# Fitting an antibody to a heavy-metal-associated domain

The starting design is an antibody Fv that sits with both chains against its target, a heavy-metal-associated domain-containing protein from Acetobacteraceae. Every structure and every effect on binding here is a computed judgment rather than a measurement.

Target: MLNFRISDMHCDGCVRSLTRAVQSLDPSATLTADLETHRVTVSTSASAAAVTTAFEDAGYDVEAAD

Starting design: VH: QVQLQESGPGLVKPSETLSLTCTVSGGSISSGYYSGGWIRQPPGKGLEWIGSIYSSGATFYNPSLKSRVTISVDTSKNQFSLKMNSMTAADTAVYYCARVETPSTITVSNFGDNYKEYWGQGTLVTVSS VL: QSALTQPPSVSGAPGQRVAISCTGSSANIRGYKDFHWYQQLPRTAPKLLIYGDDKRPSGVPDRFSGSQSGTSASLVITGLQPEDEADYFCQSLYAPKIHKVFGTGTKVTVL

Modelled complex:
């Protein structure tokens, strides 16, 4: 489980975009987003660095990854 | 059940500031995530997004208008507002407010679930010298 | 730049199928996400027809459908009826700043 904070994530459409980005990297990945806290949890075999790059390529700034 | 109503002056002089308020009434929202937005339409023309404010407090503005637009919220009155400085004849339009409501937690399995979008009836603002 | 282009008009006879394209600029192919469609009858506020590319709100007939491919979206109306004569606008998020962009609008005429 990877955890990210993405302050630019404010809507359902943002979450669809992030999901598509990580699923293009790992088709079996799943994602849970909390719009109130701007936190994203990703279940994936991909590295945090690879997921961060995919999110940034989708146009979102990743502020933290754990 | 949720209703939106725009209020404010219908006539503004050139160079003055437009102030509009959107009052949100009714509704089943006690939880979740929401935004308030402003959209305008010059007579006989298309729709232009002005900006939005989210329940987090974050604001986003149309880049072409950003230098003269401020959107704010008054949660105690269930209102959000638009201020637009330096009005010109080109700003004559019908101004709409809109509200979007979604769950605060989004997963792959619930995309689009409980998505709700509401629009006001619109208010004509004329900029007249 | 961040405009969404639609045909200015389309027409069809009652019962026919019409499609409305909504195309983002090729210079910013990754910017356009989460397409919505609105119907606007004369002198009324826009009404949401499609959200999230292909989802219909309650009360919207299933003869309206949306789809998305690449930087483009499409609204299809089957079984065209006289009351469908209206203006139609697409809308997309424009990443990264989550800006909203409306399409240029399409007038649908029922012959």
């Amino acid at each position: 489980m990877l955890n990210f904070r993405i302050s630019d994530m404010h809507c359902d459409g943002c979450v669809r975009s992030l999901t598509r980005a990580v699923q293009s990297l790992d088709p079996s990945a799943t994602l849970t987003a909390d719009l109130e806290t701007h936190r994203v949890t990703v279940s994936t075999s991909a590295s945090a660095a690879a997921v961060t790059t995919a999110f940034e390529d989708a146009g979102y700034d990743v502020e933290a990854a754990d | 059940q949720v209703q939106l109503q725009e209020s404010g002056p219908g006539l503004v002089k050139p160079s003055e500031t437009l102030s509009l308020t959107c009052t949100v009434s009714g509704g089943s929202i006690s939880s979740g995530y929401y935004s308030g937005g402003w959209i305008r339409q010059p007579p006989g023309k298309g729709l232009e997004w002005i900006g939005s404010i989210y329940s987090s407090g974050a604001t986003f503005y149309n880049p072409s208008l950003k230098s003269r637009v401020t959107i704010s919220v008054d949660t105690s009155k269930n209102q959000f507002s638009l201020k637009m400085n330096s009005m010109t004849a080109a700003d004559t339009a019908v101004y709409y407010c809109a509200r979007v409501e979604t769950p605060s937690t989004i997963t792959v399995s619930n995309f689009g679930d409980n998505y709700k979008e509401y629009w006001g009836q619109g208010t004509l603002v004329t900029v007249s010298s | 730049q961040s405009a969404l282009t639609q045909p200015p008009s389309v027409s069809g006879a009652p019962g026919q199928r019409v499609a409305i394209s909504c195309t983002g600029s090729s210079a910013n192919i990754r910017g356009y996400k989460d397409f919505h469609w609105y119907q606007q009858l004369p002198r009324t506020a826009p009404k949401l027809l499609i959200y999230g590319d292909d989802k219909r709100p309650s009360g919207v007939p299933d003869r309206f459908s949306g789809s998305q491919s690449g930087t483009s979206a499409s609204l299809v109306i089957t079984g065209l009826q006289p009351e469908d004569e209206a203006d139609y606008f697409c809308q997309s998020l424009y990443a990264p700043k989550i800006h909203k962009v409306f399409g240029t609008g399409t007038k649908v005429t029922v012959l």

Numbering runs sequentially along each chain, not by an antibody convention. Heavy-chain Y33, Y54 and F60 surround target H10, while CDR-H3, the third heavy-chain binding loop, pairs its backbone with target A33 and L35. Light-chain D53 forms salt bridges with target R16 and R20. Each variant is compared with its parent, the best design so far.

## Around target H10 and R16

With heavy-chain Y33D and light-chain K55S, is binding tightened or loosened? Greatly loosened, the prediction says. The CDR-H1 tyrosine lies against target H10, L35 and E36, whereas aspartate keeps only L35. Serine removes a positive charge near target R16, which should help, so the lost ring is the likelier cause.

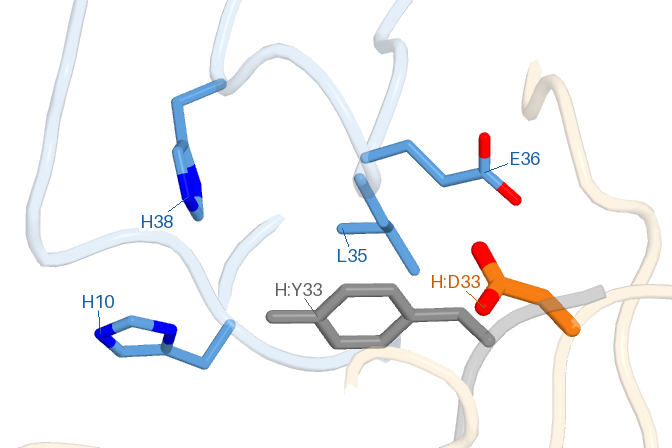
Heavy-chain Y33D, with the old side chain gray, the new one orange, and target H10, L35, E36 and H38 blue. Here and below, any dashes link polar atoms that lie close in one sampled model; the text goes by what most predictions agree on, which may be fewer bonds.

Would heavy-chain Y33E and F60L compromise the antibody's hold? Yes, a weaker hold is predicted. Glutamate loses target H10 and brings negative charge beside target E36, while leucine in CDR-H2 only grazes the histidine that phenylalanine rests against. Either replacement could be responsible.

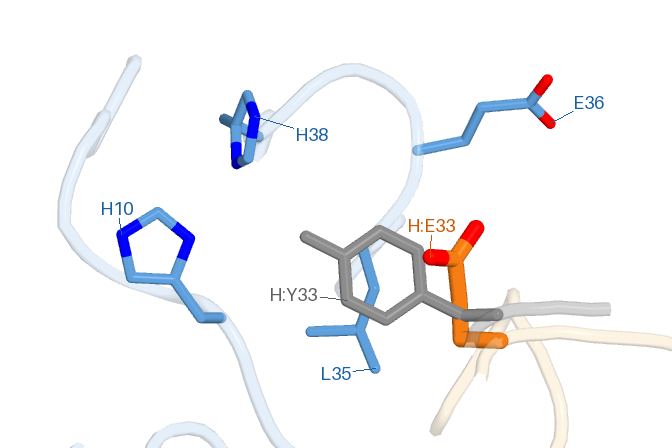
Heavy-chain Y33E beside target H10, L35, E36 and H38.

Consider heavy-chain Y54R with light-chain D53E. Does the pair raise, lower or preserve binding? It lowers predicted binding. Arginine merely brushes target H10, where tyrosine makes steady contact. In CDR-L2, the longer glutamate keeps the salt bridge to target R20 but loses R16, so conserving charge need not conserve contacts.

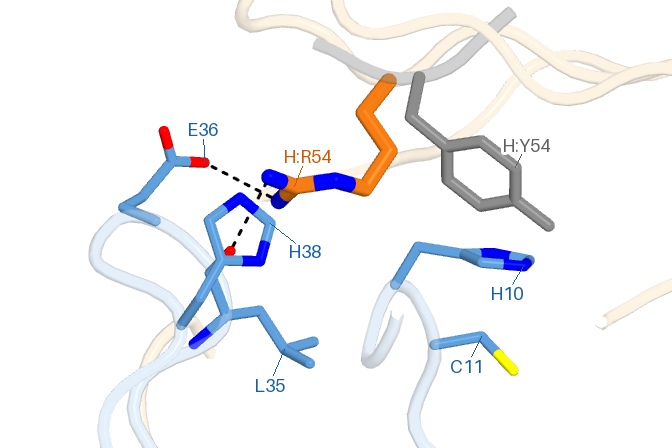
Heavy-chain Y54R near target H10, C11, L35, E36 and H38.

Is the variant with heavy-chain Y33V and light-chain D53Q worse at binding than the parent? Yes, worse as modelled. Valine retains target L35 but misses H10 and E36, and neutral glutamine gives up the salt bridges to target R16 and R20. Both losses plausibly contribute.

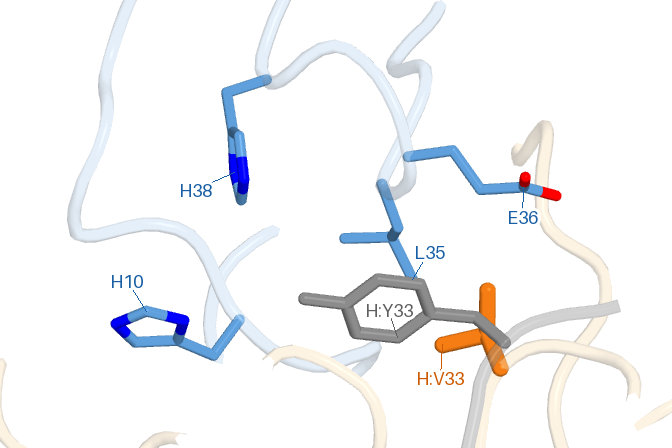
Heavy-chain Y33V facing target H10, L35, E36 and H38.

With heavy-chain T102Q and F111P, both in CDR-H3, does binding tighten or loosen? It is predicted to loosen. Glutamine meets target D12 and L35 more fully than threonine, but proline abandons phenylalanine's contacts with target V15, R16 and T19. Uncovering that helix, or constraining the loop with proline, may outweigh the gain.

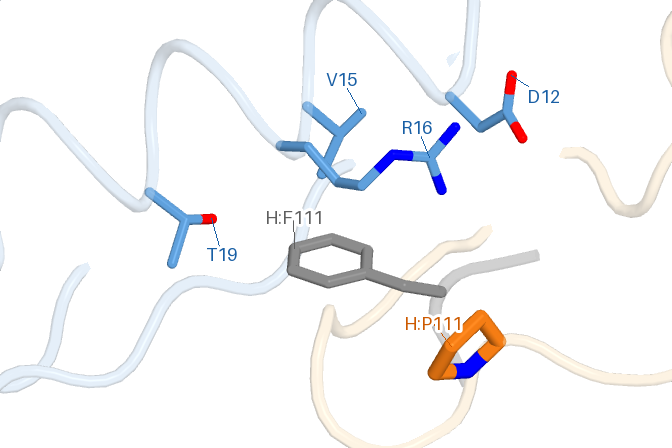
Heavy-chain F111P with target D12, V15, R16 and T19.

Would heavy-chain Y33L and light-chain P96I weaken the hold? Yes, severely, by the computed result. In the parent, the tyrosine spans target H10, L35 and E36, and the CDR-L3 proline skims target D8 and G59. The variant cannot be placed reliably on the target, so contacts cannot explain the drop.

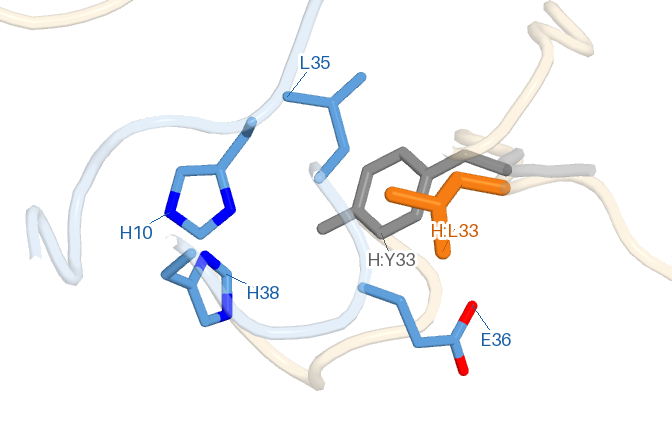
Heavy-chain Y33L with target H10, L35, E36 and H38.

## The target's strand and nearby loops

Consider heavy-chain T107L alone. Does it raise, lower or preserve binding? It lowers modelled binding. Both side chains lean on T32 in the target's strand, leaving the cause unclear. Threonine's preference for an extended backbone may suit this stretch of CDR-H3.

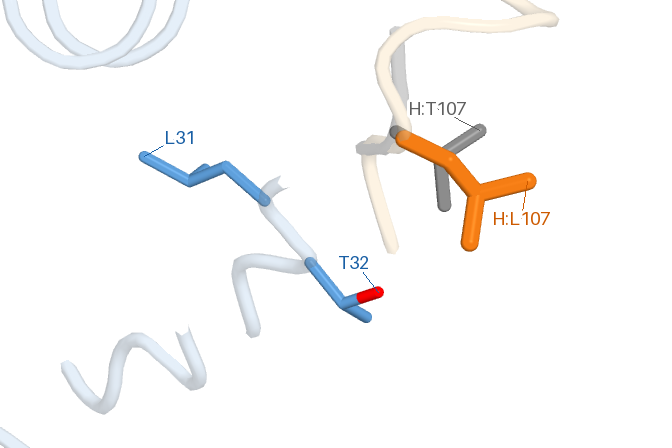
Heavy-chain T107L beside target L31 and T32.

Does the variant with heavy-chain S104A and light-chain A95V bind worse than the parent? No, it is predicted to bind better, and both replacements carry forward. Alanine keeps serine's backbone hydrogen bond with target L35 and its contact with E36. Valine in CDR-L3 reaches target Y60 from a previously unengaged position, and light-chain L93 gains target C11 and C14. This added nonpolar contact may explain the gain, though neither replacement is tested alone.

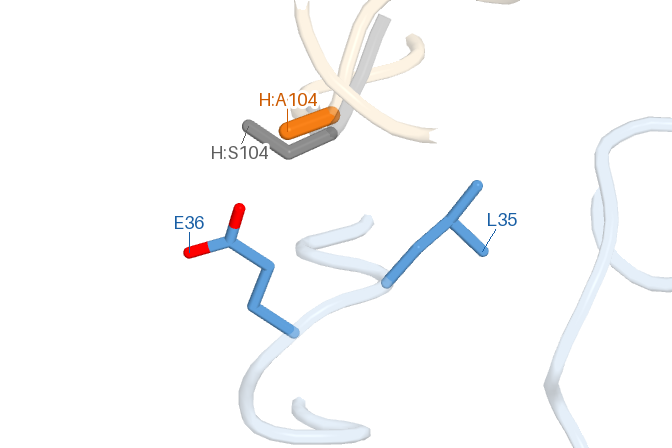
Heavy-chain S104A next to target L35 and E36.

With heavy-chain A104M, is binding tightened or loosened? Loosened, according to the prediction. The backbone bond to target L35 and the contact with E36 both persist, offering no explanation. Perhaps the long, flexible methionine is costly to accommodate and earns nothing in return.

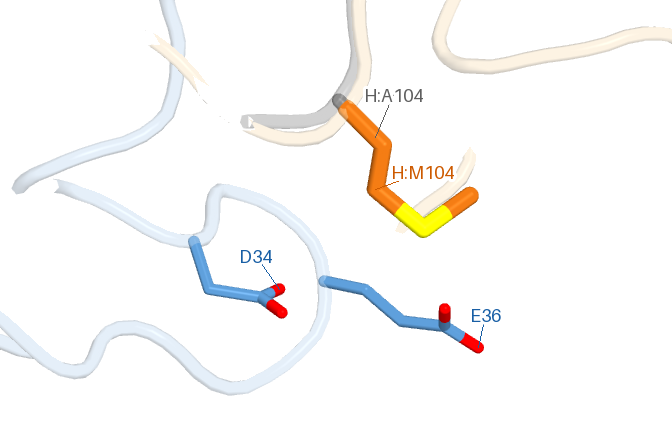
Heavy-chain A104M near target D34 and E36.

Would heavy-chain Y33F and A104N compromise the hold? Yes, it is expected to weaken. Phenylalanine keeps the ring contacts but lacks the hydrogen bond that tyrosine makes, in this parent, to the backbone of target H10. Asparagine adds hydrogen bonds to target D34 and the E36 backbone. The missing hydroxyl may matter, or those new bonds may not repay the cost of displacing water.

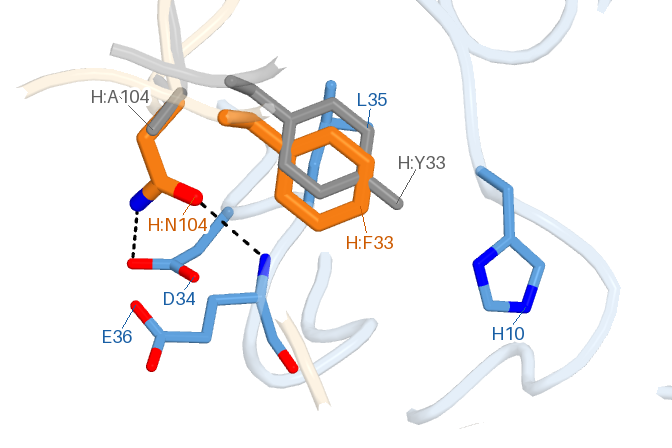
Heavy-chain Y33F and A104N among target H10, D34, L35 and E36.

## The target's helices and the H10 loop

Consider heavy-chain V108T with F111H. Is binding raised, lowered or preserved? Raised, as computed, making this the new parent. Threonine retains valine's contact with target T30 and its backbone bond with L31. Phenylalanine touches only target R16 in the parent; histidine also reaches target T19 and hydrogen-bonds to it. The added polarity may suit these target threonines, although credit cannot be divided. The gain comes despite light-chain D53 losing its bridge to target R16.

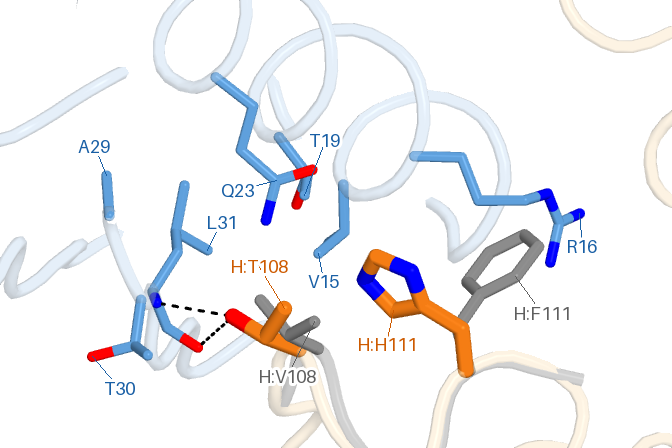
Heavy-chain V108T and F111H with target residues including R16, T19, T30 and L31.

Is the light-chain R30K variant worse at binding than the parent? No, their predictions are comparable, and the parent stays. The CDR-L1 arginine only skirts target D57, A58 and G59, and lysine makes no lasting contact, so apparently little is at stake.

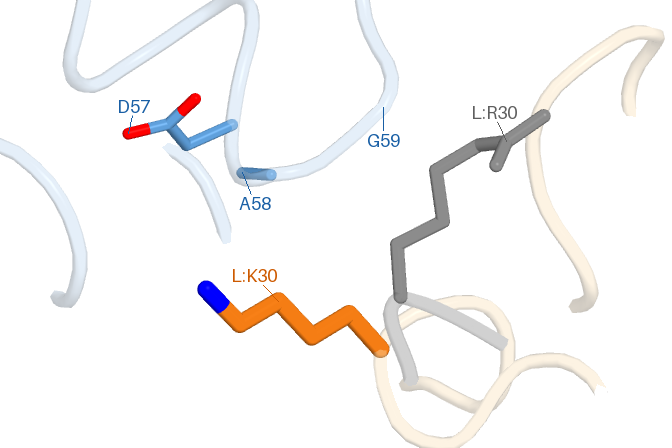
Light-chain R30K near target D57, A58 and G59.

With heavy-chain Y54W and F60W, does binding tighten or loosen? Modelled binding loosens. Both tryptophans still touch target H10, and heavy-chain W54 gains a hydrogen bond to its backbone but loses target C11. Heavy-chain T102 and Y115 also lose target D12, suggesting that the bulkier rings disturb how the antibody seats.

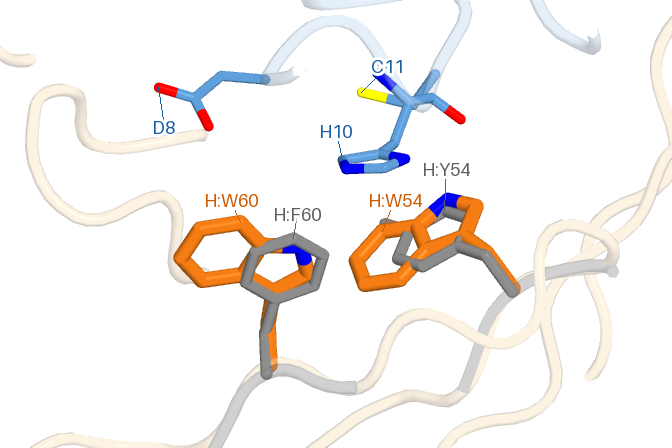
Heavy-chain Y54W and F60W around target D8, H10 and C11.

Would heavy-chain G32A and light-chain R30L compromise the hold? Unlikely; the predicted hold is about the same, and neither is kept. Faint contacts disappear, glycine's with target E36 and arginine's with target D57 through G59. Heavy-chain H111 also loses its hydrogen bond to target T19, suggesting that bond is dispensable.

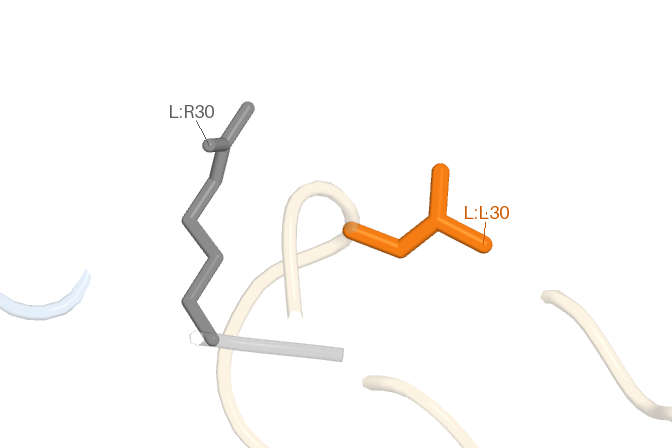
Light-chain R30L, with the old binder laid onto the new pose and no target residue close enough to draw.

## CDR-H3 beside target V15

Consider heavy-chain H111I. Does it raise, lower or preserve binding? It raises predicted binding and is carried forward. Isoleucine keeps target R16 and exchanges histidine's T19 contact and hydrogen bond for contact with target V15. A branched hydrocarbon probably fits well against valine and the nonpolar stem of arginine.

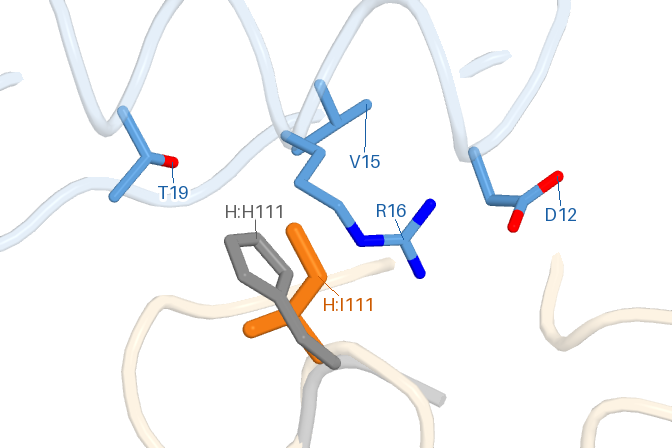
Heavy-chain H111I with target D12, V15, R16 and T19.

Does the heavy-chain I106Y variant bind worse than the parent? Yes, far worse in the prediction. Tyrosine retains target D12 and V15 and the backbone bond with A33, but loses L35, while neighboring heavy-chain T107 loses target T32. The large, polar-tipped ring likely fits poorly where isoleucine nestles between helix and strand.

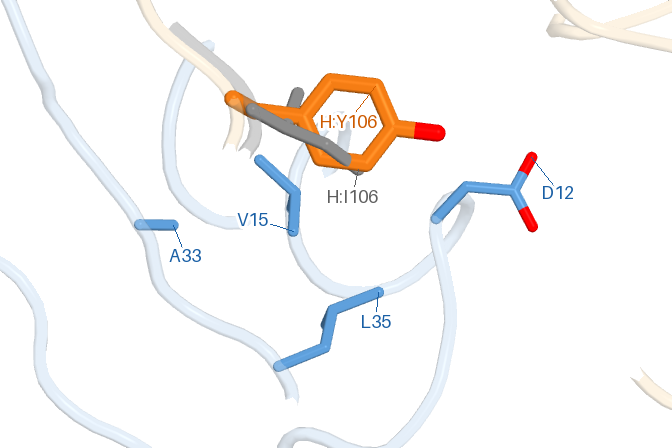
Heavy-chain I106Y among target D12, V15, A33 and L35.

## The interface as a whole

The best design carries heavy-chain S104A, V108T and F111I (by way of histidine) with light-chain A95V. It is predicted to bind far better than the start, through a confidently modelled interface.

Final design: VH: QVQLQESGPGLVKPSETLSLTCTVSGGSISSGYYSGGWIRQPPGKGLEWIGSIYSSGATFYNPSLKSRVTISVDTSKNQFSLKMNSMTAADTAVYYCARVETPATITTSNIGDNYKEYWGQGTLVTVSS VL: QSALTQPPSVSGAPGQRVAISCTGSSANIRGYKDFHWYQQLPRTAPKLLIYGDDKRPSGVPDRFSGSQSGTSASLVITGLQPEDEADYFCQSLYVPKIHKVFGTGTKVTVL

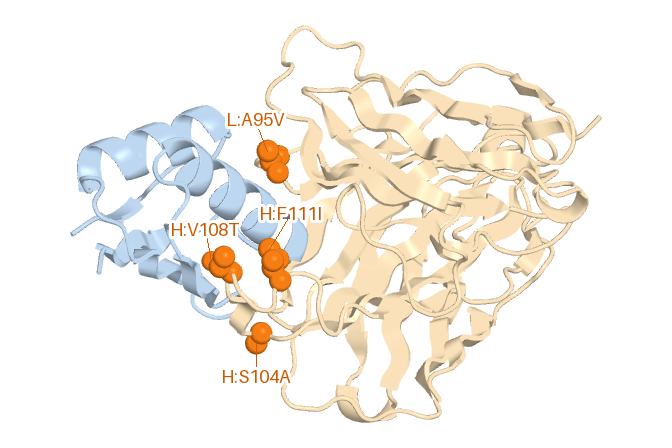
The whole final complex, with the target pale blue, the binder pale orange, and side chains that differ from the start as orange spheres.

The predictions favor keeping heavy-chain Y33, Y54 and F60 as an aromatic surround for target H10. Every variant altering them fares worse, although each contains two replacements.

Along the target's strand, they favor CDR-H3 backbone pairing with compact side chains: alanine at heavy-chain 104, isoleucine at 106, and threonine at 107 and perhaps 108. At heavy-chain 111, nonpolar isoleucine against target V15 and R16 is preferred to histidine. The best design also offers light-chain V95 to target Y60 and acidic light-chain D53 to target R20, while light-chain 30 appears tolerant.

The predictions discourage extra bulk at heavy-chain 104, 106 and 107 and, less certainly, acids at heavy-chain 33, tryptophans at 54 and 60, and proline at 111. On this surface they appear to reward a snug fit more reliably than an additional hydrogen bond.